Side-chain swaps in a minibinder against a folate-pathway enzyme

A leucine sits beside a proline on a surface loop of the target, forming a small greasy ridge with charged residues nearby. The target is 2-amino-4-hydroxy-6-hydroxymethyldihydropteridine diphosphokinase from the Terrabacteria group, and the binder is a helical protein of 89 residues. Nothing here is measured: the structures are computed, and every binding outcome is inferred from them.

Target sequence: MTETIEAYLSLGSNLGDRRRNLKEALRMIGETDCVSVEKISPLYETGAVGGVEQGDFYNVVARIETSLSPRELLHLAHRVEKRLDRVHGERWGPRTIDVDILLYGEASIDEKDLVVPHPEMENRAFVLAPLGDIAPLLMLPSGRTVSERLAGIEGQTVKIIGSLD

Starting binder: MSYAEELRRKGKSVREIKRIAREANRTLERDHESWLEIGEALVERAEARRAAGADPRSVEKIRRRAIGVGAYVARKTGRPEYANLFRDR

A model of the two together, with the target as the first chain:
Amino acid sequence: MTETIEAYLSLGSNLGDRRRNLKEALRMIGETDCVSVEKISPLYETGAVGGVEQGDFYNVVARIETSLSPRELLHLAHRVEKRLDRVHGERWGPRTIDVDILLYGEASIDEKDLVVPHPEMENRAFVLAPLGDIAPLLMLPSGRTVSERLAGIEGQTVKIIGSLD
Amino acid sequence: MSYAEELRRKGKSVREIKRIAREANRTLERDHESWLEIGEALVERAEARRAAGADPRSVEKIRRRAIGVGAYVARKTGRPEYANLFRDR
Repeated sequence: MTETIEAYLSLGSNLGDRRRNLKEALRMIGETDCVSVEKISPLYETGAVGGVEQGDFYNVVARIETSLSPRELLHLAHRVEKRLDRVHGERWGPRTIDVDILLYGEASIDEKDLVVPHPEMENRAFVLAPLGDIAPLLMLPSGRTVSERLAGIEGQTVKIIGSLD
Repeated sequence: MSYAEELRRKGKSVREIKRIAREANRTLERDHESWLEIGEALVERAEARRAAGADPRSVEKIRRRAIGVGAYVARKTGRPEYANLFRDR
């Protein structure tokens, strides 16, 4: 019997076919041995902080079950990011996708290149909104639920624009 | 009888109510009445544990989850009157 841990990933794309990039990233993650994608949030379009017009990022949050260690999961996230950059083949271009680890079970990890729970998750509507759709009662490090914390966020525009399916 | 009401009557732990709420969310995503009943069940559970002498921090976590239900329903329905439904209960 393989023990698995429930983890949450934030995925964002601001370049090219953003919806396709998110779908491809999740496909790569779900095809990885020892990882199962259990739930994908609605798709969000997020406005830029500080008043830039909408449309910079598409965002989702995924709940996964994994037997990968936190370090191995980080390596998977990096591998997905690099592979999507390679698929585009451009010598110049911003990153096609960001994959961040939000939570890994009940673990608390504070290393230079791996901090879990993600240190900015409670300050980002583009994380909290999709996370709240799939885990509304999840307790954050602050002691508030995702839904309560989201209600307190100001000045960050997020909008549901559909689903990846 | 709602699914959450049945669970409350069976004395389910907070962990099990949370798990079942995730299942309910997958099955009944648009049914905010089920979510409101989960909130009521959490309020009732918190009261029962407080009366039984449970650790106040454990009781507070249950209360925060009930408050979170109100915030969630308010957002999903666009109806702000739900936001404080479980606060101060």

Each variant is made from, and compared with, the best design so far, called the parent. Residues belong to the binder unless marked as the target's.

1. R64, in helix 4, forms a salt bridge with target E148 but lies near the like charge of target R144. Is R64P a good idea or a bad one? A bad one; predicted binding drops. No reliable pose emerges, probably because proline both removes the bridge and strains the helix.

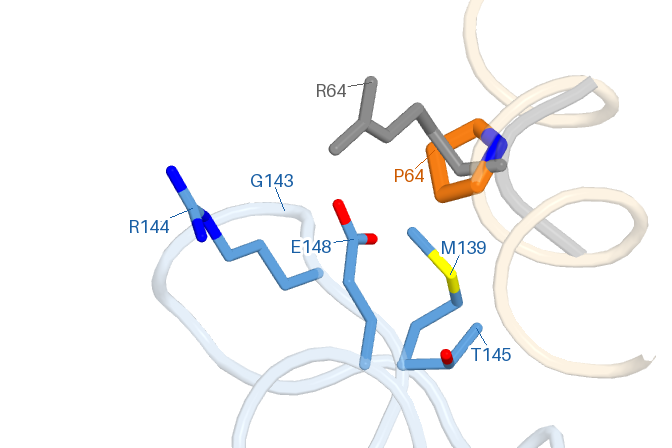
R64P near target R144 and E148, with the old side chain gray, the new one orange and target residues blue. Throughout, dashed lines are the polar contacts of just the one model drawn; the description keeps to bonds found in a majority of the models.

2. R22, in helix 2, lies near the positive target R63, while I67, in helix 4, rests against target E148. Are R22H and I67F likely to hurt the interaction? Yes, they are predicted to hurt it. The binder's placement becomes uncertain, so contacts cannot show which swap is responsible.

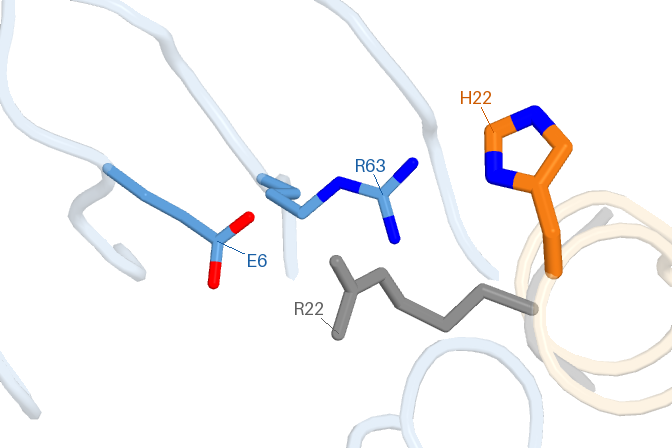
R22H near target E6 and R63.

3. E29, in a loop, has no lasting target contact, and R64 sits by target R144 and E148. Does a variant with E29Y and R64H bind better or worse? Far better, by prediction, and it becomes the parent. H64 packs against and hydrogen-bonds to both target residues, while Y29 finds no regular partner. Elsewhere, K18 gains a salt bridge to target E106, and A21 and N25 settle against target L137 and A135, respectively. Relief of arginine–arginine repulsion may help, though neither swap is tested alone.

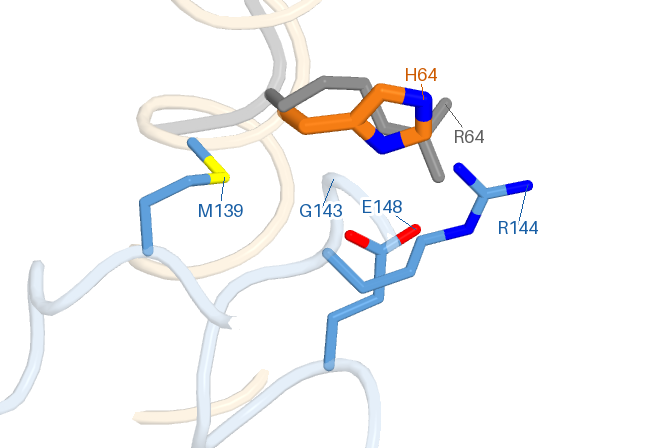
R64H near target M139, R144 and E148.

4. G68, in helix 4, just brushes target T145, S147 and E148. Is binding lost with G68Q? Yes, predicted binding declines sharply, and no dependable pose remains. The helix probably passes too close to the target here to fit glutamine.

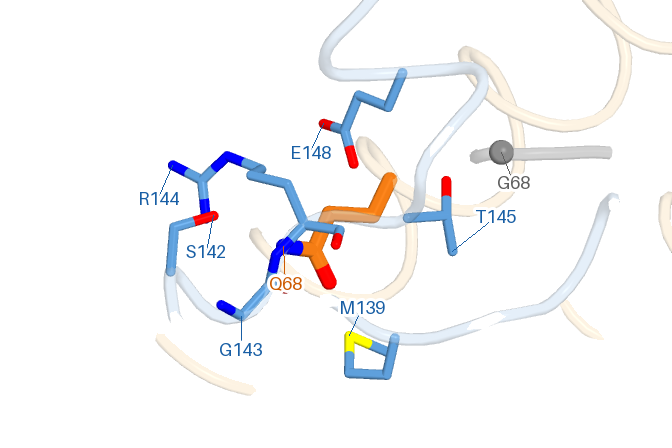
G68Q, laid onto the parent's pose, near target T145 and E148.

5. N25, in helix 2, lies against target A135 and L137 and hydrogen-bonds to the latter's backbone. Does N25Q make the association less stable? Yes, the modelled association weakens. Q25 bonds instead to the backbone of target D133 and I134 and leans on target P136, while K18 and A21 lose their contacts. The extra methylene seems to shift how the binder sits.

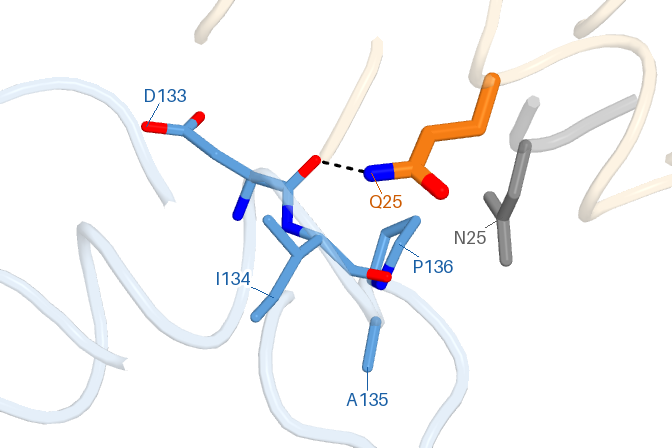
N25Q near target D133, I134 and P136, with the parent laid onto the new pose.

6. K18, in helix 2, pairs with target E106; in helix 4, S58 has no regular partner and H64 bonds to target R144 and E148. Would K18E, S58Q and H64R together mature affinity? No, they greatly erode predicted affinity. E18 rests on target L137, R64 bridges to target E148 beside target R144 again, and N25 loses its backbone bond. Both charge changes are plausible causes.

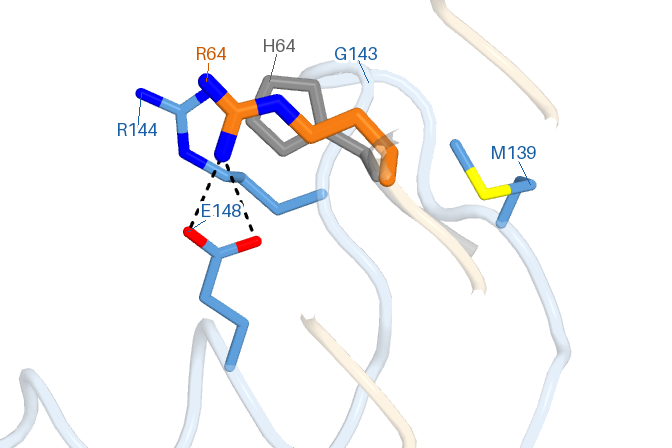
H64R near target R144 and E148.

7. N25 holds the backbone of target L137, and K61, in helix 4, grazes target M139. Is N25L with K61V a good idea? No; expected binding falls steeply, with no trustworthy pose. Leucine's side chain cannot hydrogen-bond, which may matter, although K61V could contribute.

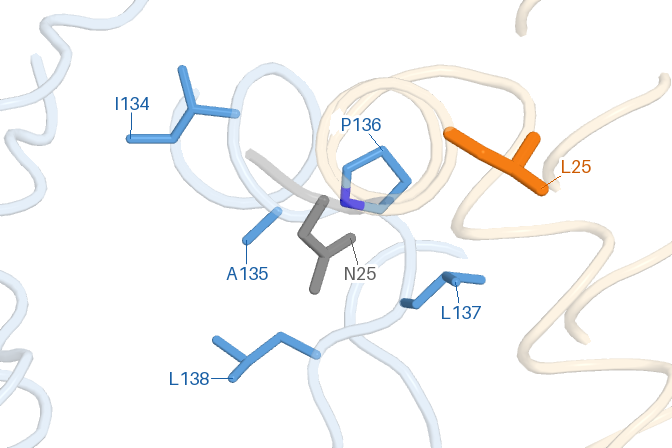
N25L, laid onto the parent's pose, near target A135 and L137.

8. With N25 resting on target A135 and L137, is N25I alone likely to hurt? Yes, the predicted interaction suffers. I25 only skims target L137. K61 and V69 gain packing, but A21 and L28 lose theirs, and R26 loses its bridge to target E65. A greasy side chain apparently cannot replace the amide's backbone bond.

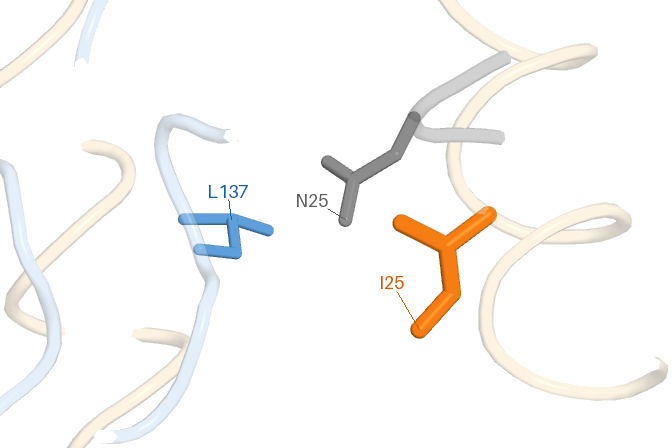
N25I near target L137, with the parent laid onto the new pose.

9. R26, in helix 2, bridges to target E6 and E65 near target R63; I38, in helix 3, grazes target L137; and A71, in helix 4, sits against target S147. Does a variant carrying R26L, I38V and A71E bind the target more or less tightly than the parent does? Much less tightly, as computed. The binder cannot be placed with confidence. Lost salt bridges or crowding at position 71 could explain this, but the effects cannot be separated.

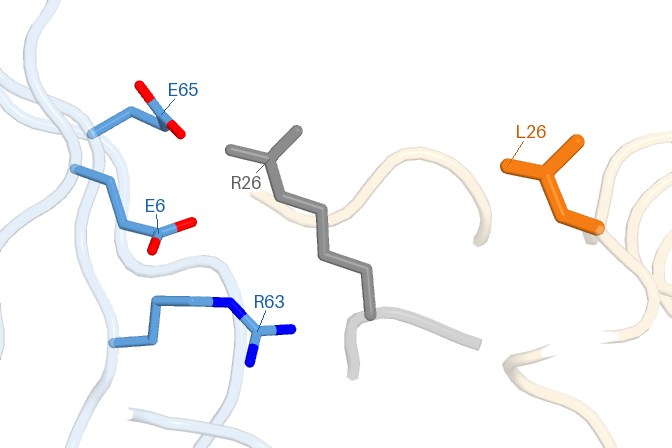
R26L, laid onto the parent's pose, near target E6, R63 and E65.

10. A24, in helix 2, lightly touches target L137, and R26 pairs with target E6 and E65. Is binding lost with A24K and R26Y? Yes, modelled binding declines heavily, leaving the pose in doubt. Both variants lacking R26 fare badly, which suggests, without proving, that its charge matters.

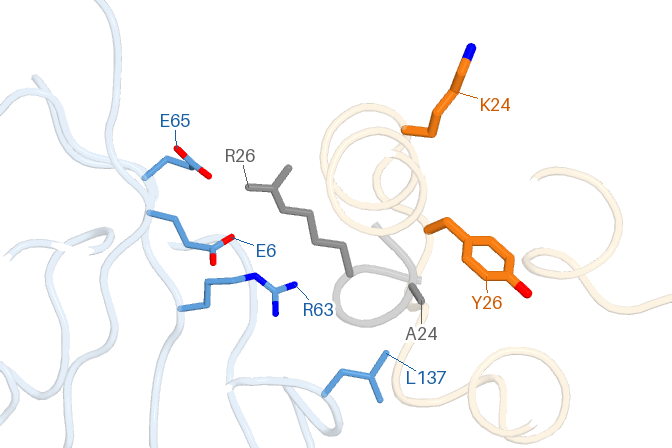
R26Y and A24K, laid onto the parent's pose, near target E6, E65 and L137.

11. N25 reaches the backbone of target L137. Does N25T, shorter but still polar, make the association less stable? Yes, far less stable in the prediction. T25 makes only glancing contact with target K39, D133, I134 and P136, and the bridges to target E106 and E65 disappear. Polarity alone seems insufficient without asparagine's reach and shape.

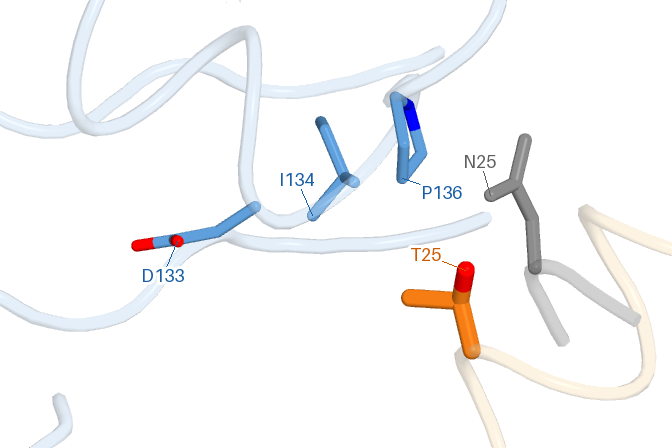
N25T near target D133, I134 and P136, with the parent laid onto the new pose.

12. Y72, in helix 4, lies on target P136, while loop residue R30 and A83, in helix 5, have no consistent contact. Would R30D, Y72F and A83L count as affinity-maturing? Yes, predicted affinity rises, and all three carry forward. F72 keeps the proline contact, L83 just reaches target A151, and D30 has no partner. The tyrosine hydroxyl looks dispensable, but the contacts do not explain the gain.

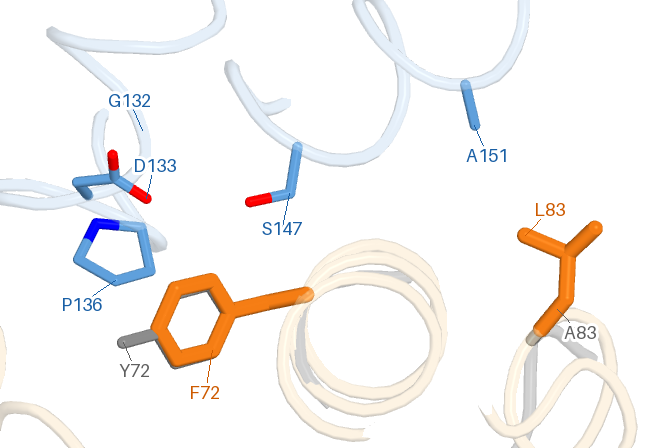
Y72F and A83L near target P136, S147 and A151.

13. R75, in helix 4, bridges to target D133, hydrogen-bonds to target Y44 and lies along target A129 and L150. Is R75P a good idea or a bad one? A bad one; computed binding plunges. P75 holds no lasting contact, and K18 loses its bridge. Proline can replace neither arginine's reach nor its charge, and may also distort the helix.

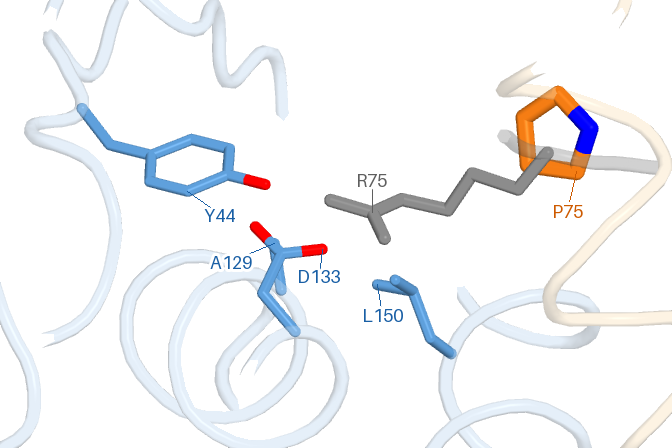
R75P near target Y44, A129, D133 and L150.

14. In the current parent, Y29 leans on target K39. Is Y29E likely to hurt the interaction? Yes, it is predicted to hurt badly. E29 forms a salt bridge with that lysine, but N25 leaves target A135 and L137 for the backbone of target D133, and R22 nears target R63. The new charge pair may draw the binder out of a better arrangement.

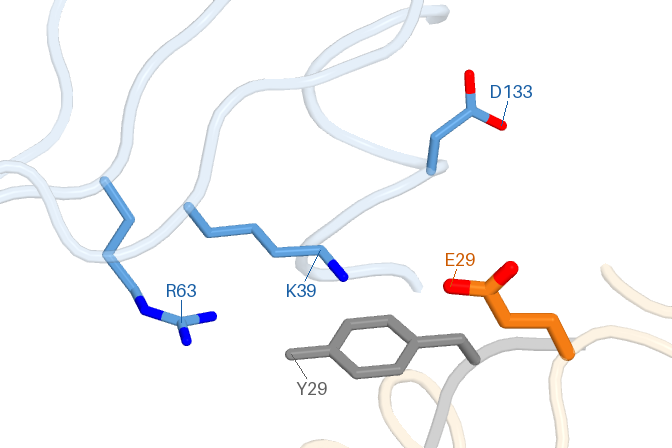
Y29E near target K39, R63 and D133.

15. R65, in helix 4, contacts target M139 and T145 and bonds to the backbone of target L137. Does the R65Y variant bind better or worse? Better; predicted binding improves, and this becomes the parent. Y65 rests on target M139, V69 gains contact with target L137, and H64 stops packing against target E148. An aromatic ring often suits methionine, perhaps enough here to outweigh the lost hydrogen bond.

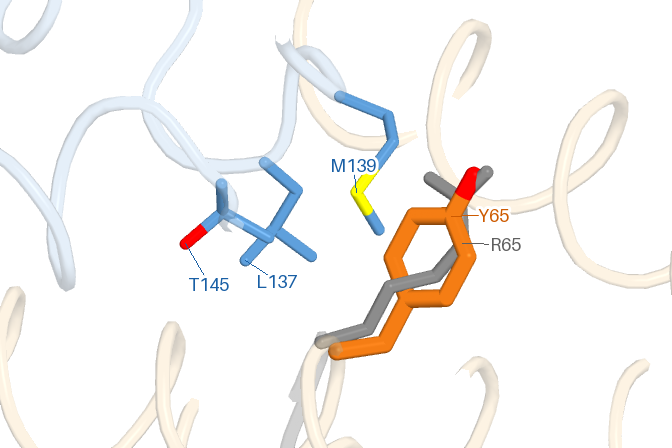
R65Y near target L137, M139 and T145.

16. N25 still holds target A135 and L137, while K76, in helix 4, has no steady partner in this parent. Is binding lost with N25K and K76R? Yes, expected binding declines steeply. K25 lies on target P136, R76 remains unengaged, R22 loses a bridge to target E106, and L28 loses its packing. Given the other swaps at position 25, N25K is the likelier cause.

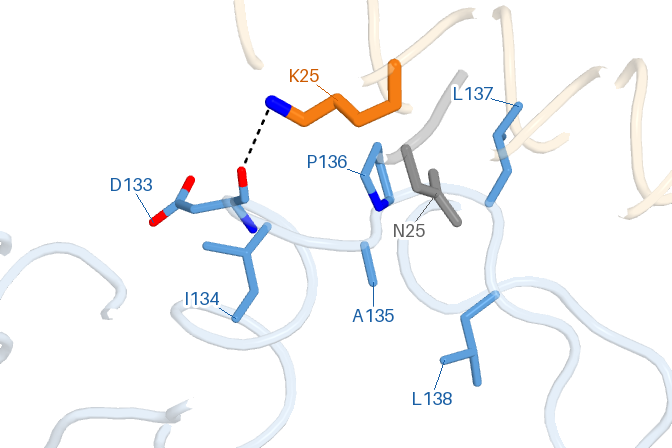
N25K near target A135, P136 and L137.

17. F72 covers target P136, and R75 engages target Y44, A129, D133 and L150. Do F72A and R75K make the association less stable? Yes, its predicted stability falls. K75 keeps the same partners, whereas A72 scarcely reaches target P136 and S147. The missing ring is the more visible explanation, though lysine may also cost something.

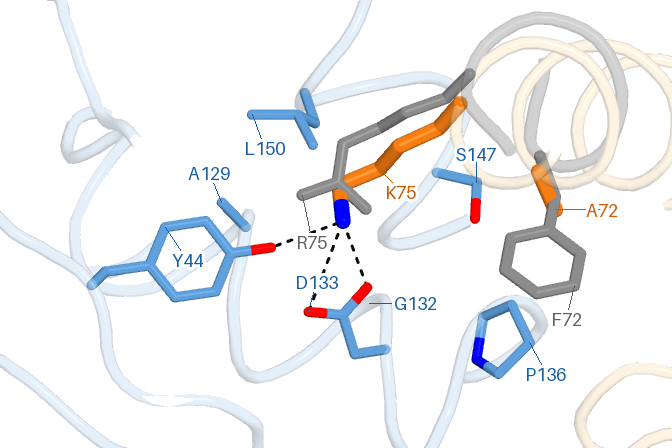
R75K and F72A near target Y44, D133, P136 and L150.

The best design overall is variant 15, which carries E29Y, R30D, R64H, R65Y, Y72F and A83L. It is predicted to bind far better than the start, with a confidently modelled interface.

Final binder: MSYAEELRRKGKSVREIKRIAREANRTLYDDHESWLEIGEALVERAEARRAAGADPRSVEKIRHYAIGVGAFVARKTGRPEYLNLFRDR

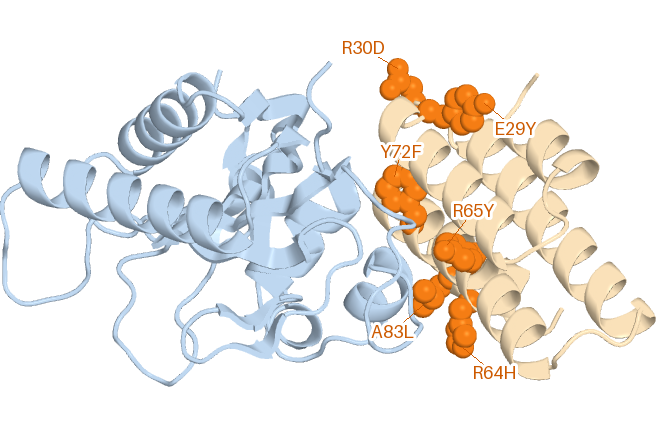
The whole final complex, with the target pale blue, the binder pale orange and side chains that differ from the start as orange spheres.

The predictions favor a binder that surrounds the ridge at target P136 and L137 with nonpolar side chains, here A21, L28, W35, V69 and F72. Beside them, asparagine at position 25 bonds to the ridge's backbone and outperforms every replacement tried. Tyrosine suits position 65, against target M139, and histidine appears to suit position 64, by target R144 and E148.

Around this core, the predictions favor positive side chains facing the target's acids: R75 with target D133, K18 and R22 with target E106, R26 with target E6, and R87 with target E148. They argue against proline in helix 4, a large residue at position 68 and glutamate in place of Y29, and less certainly against losing R26 or the ring at position 72.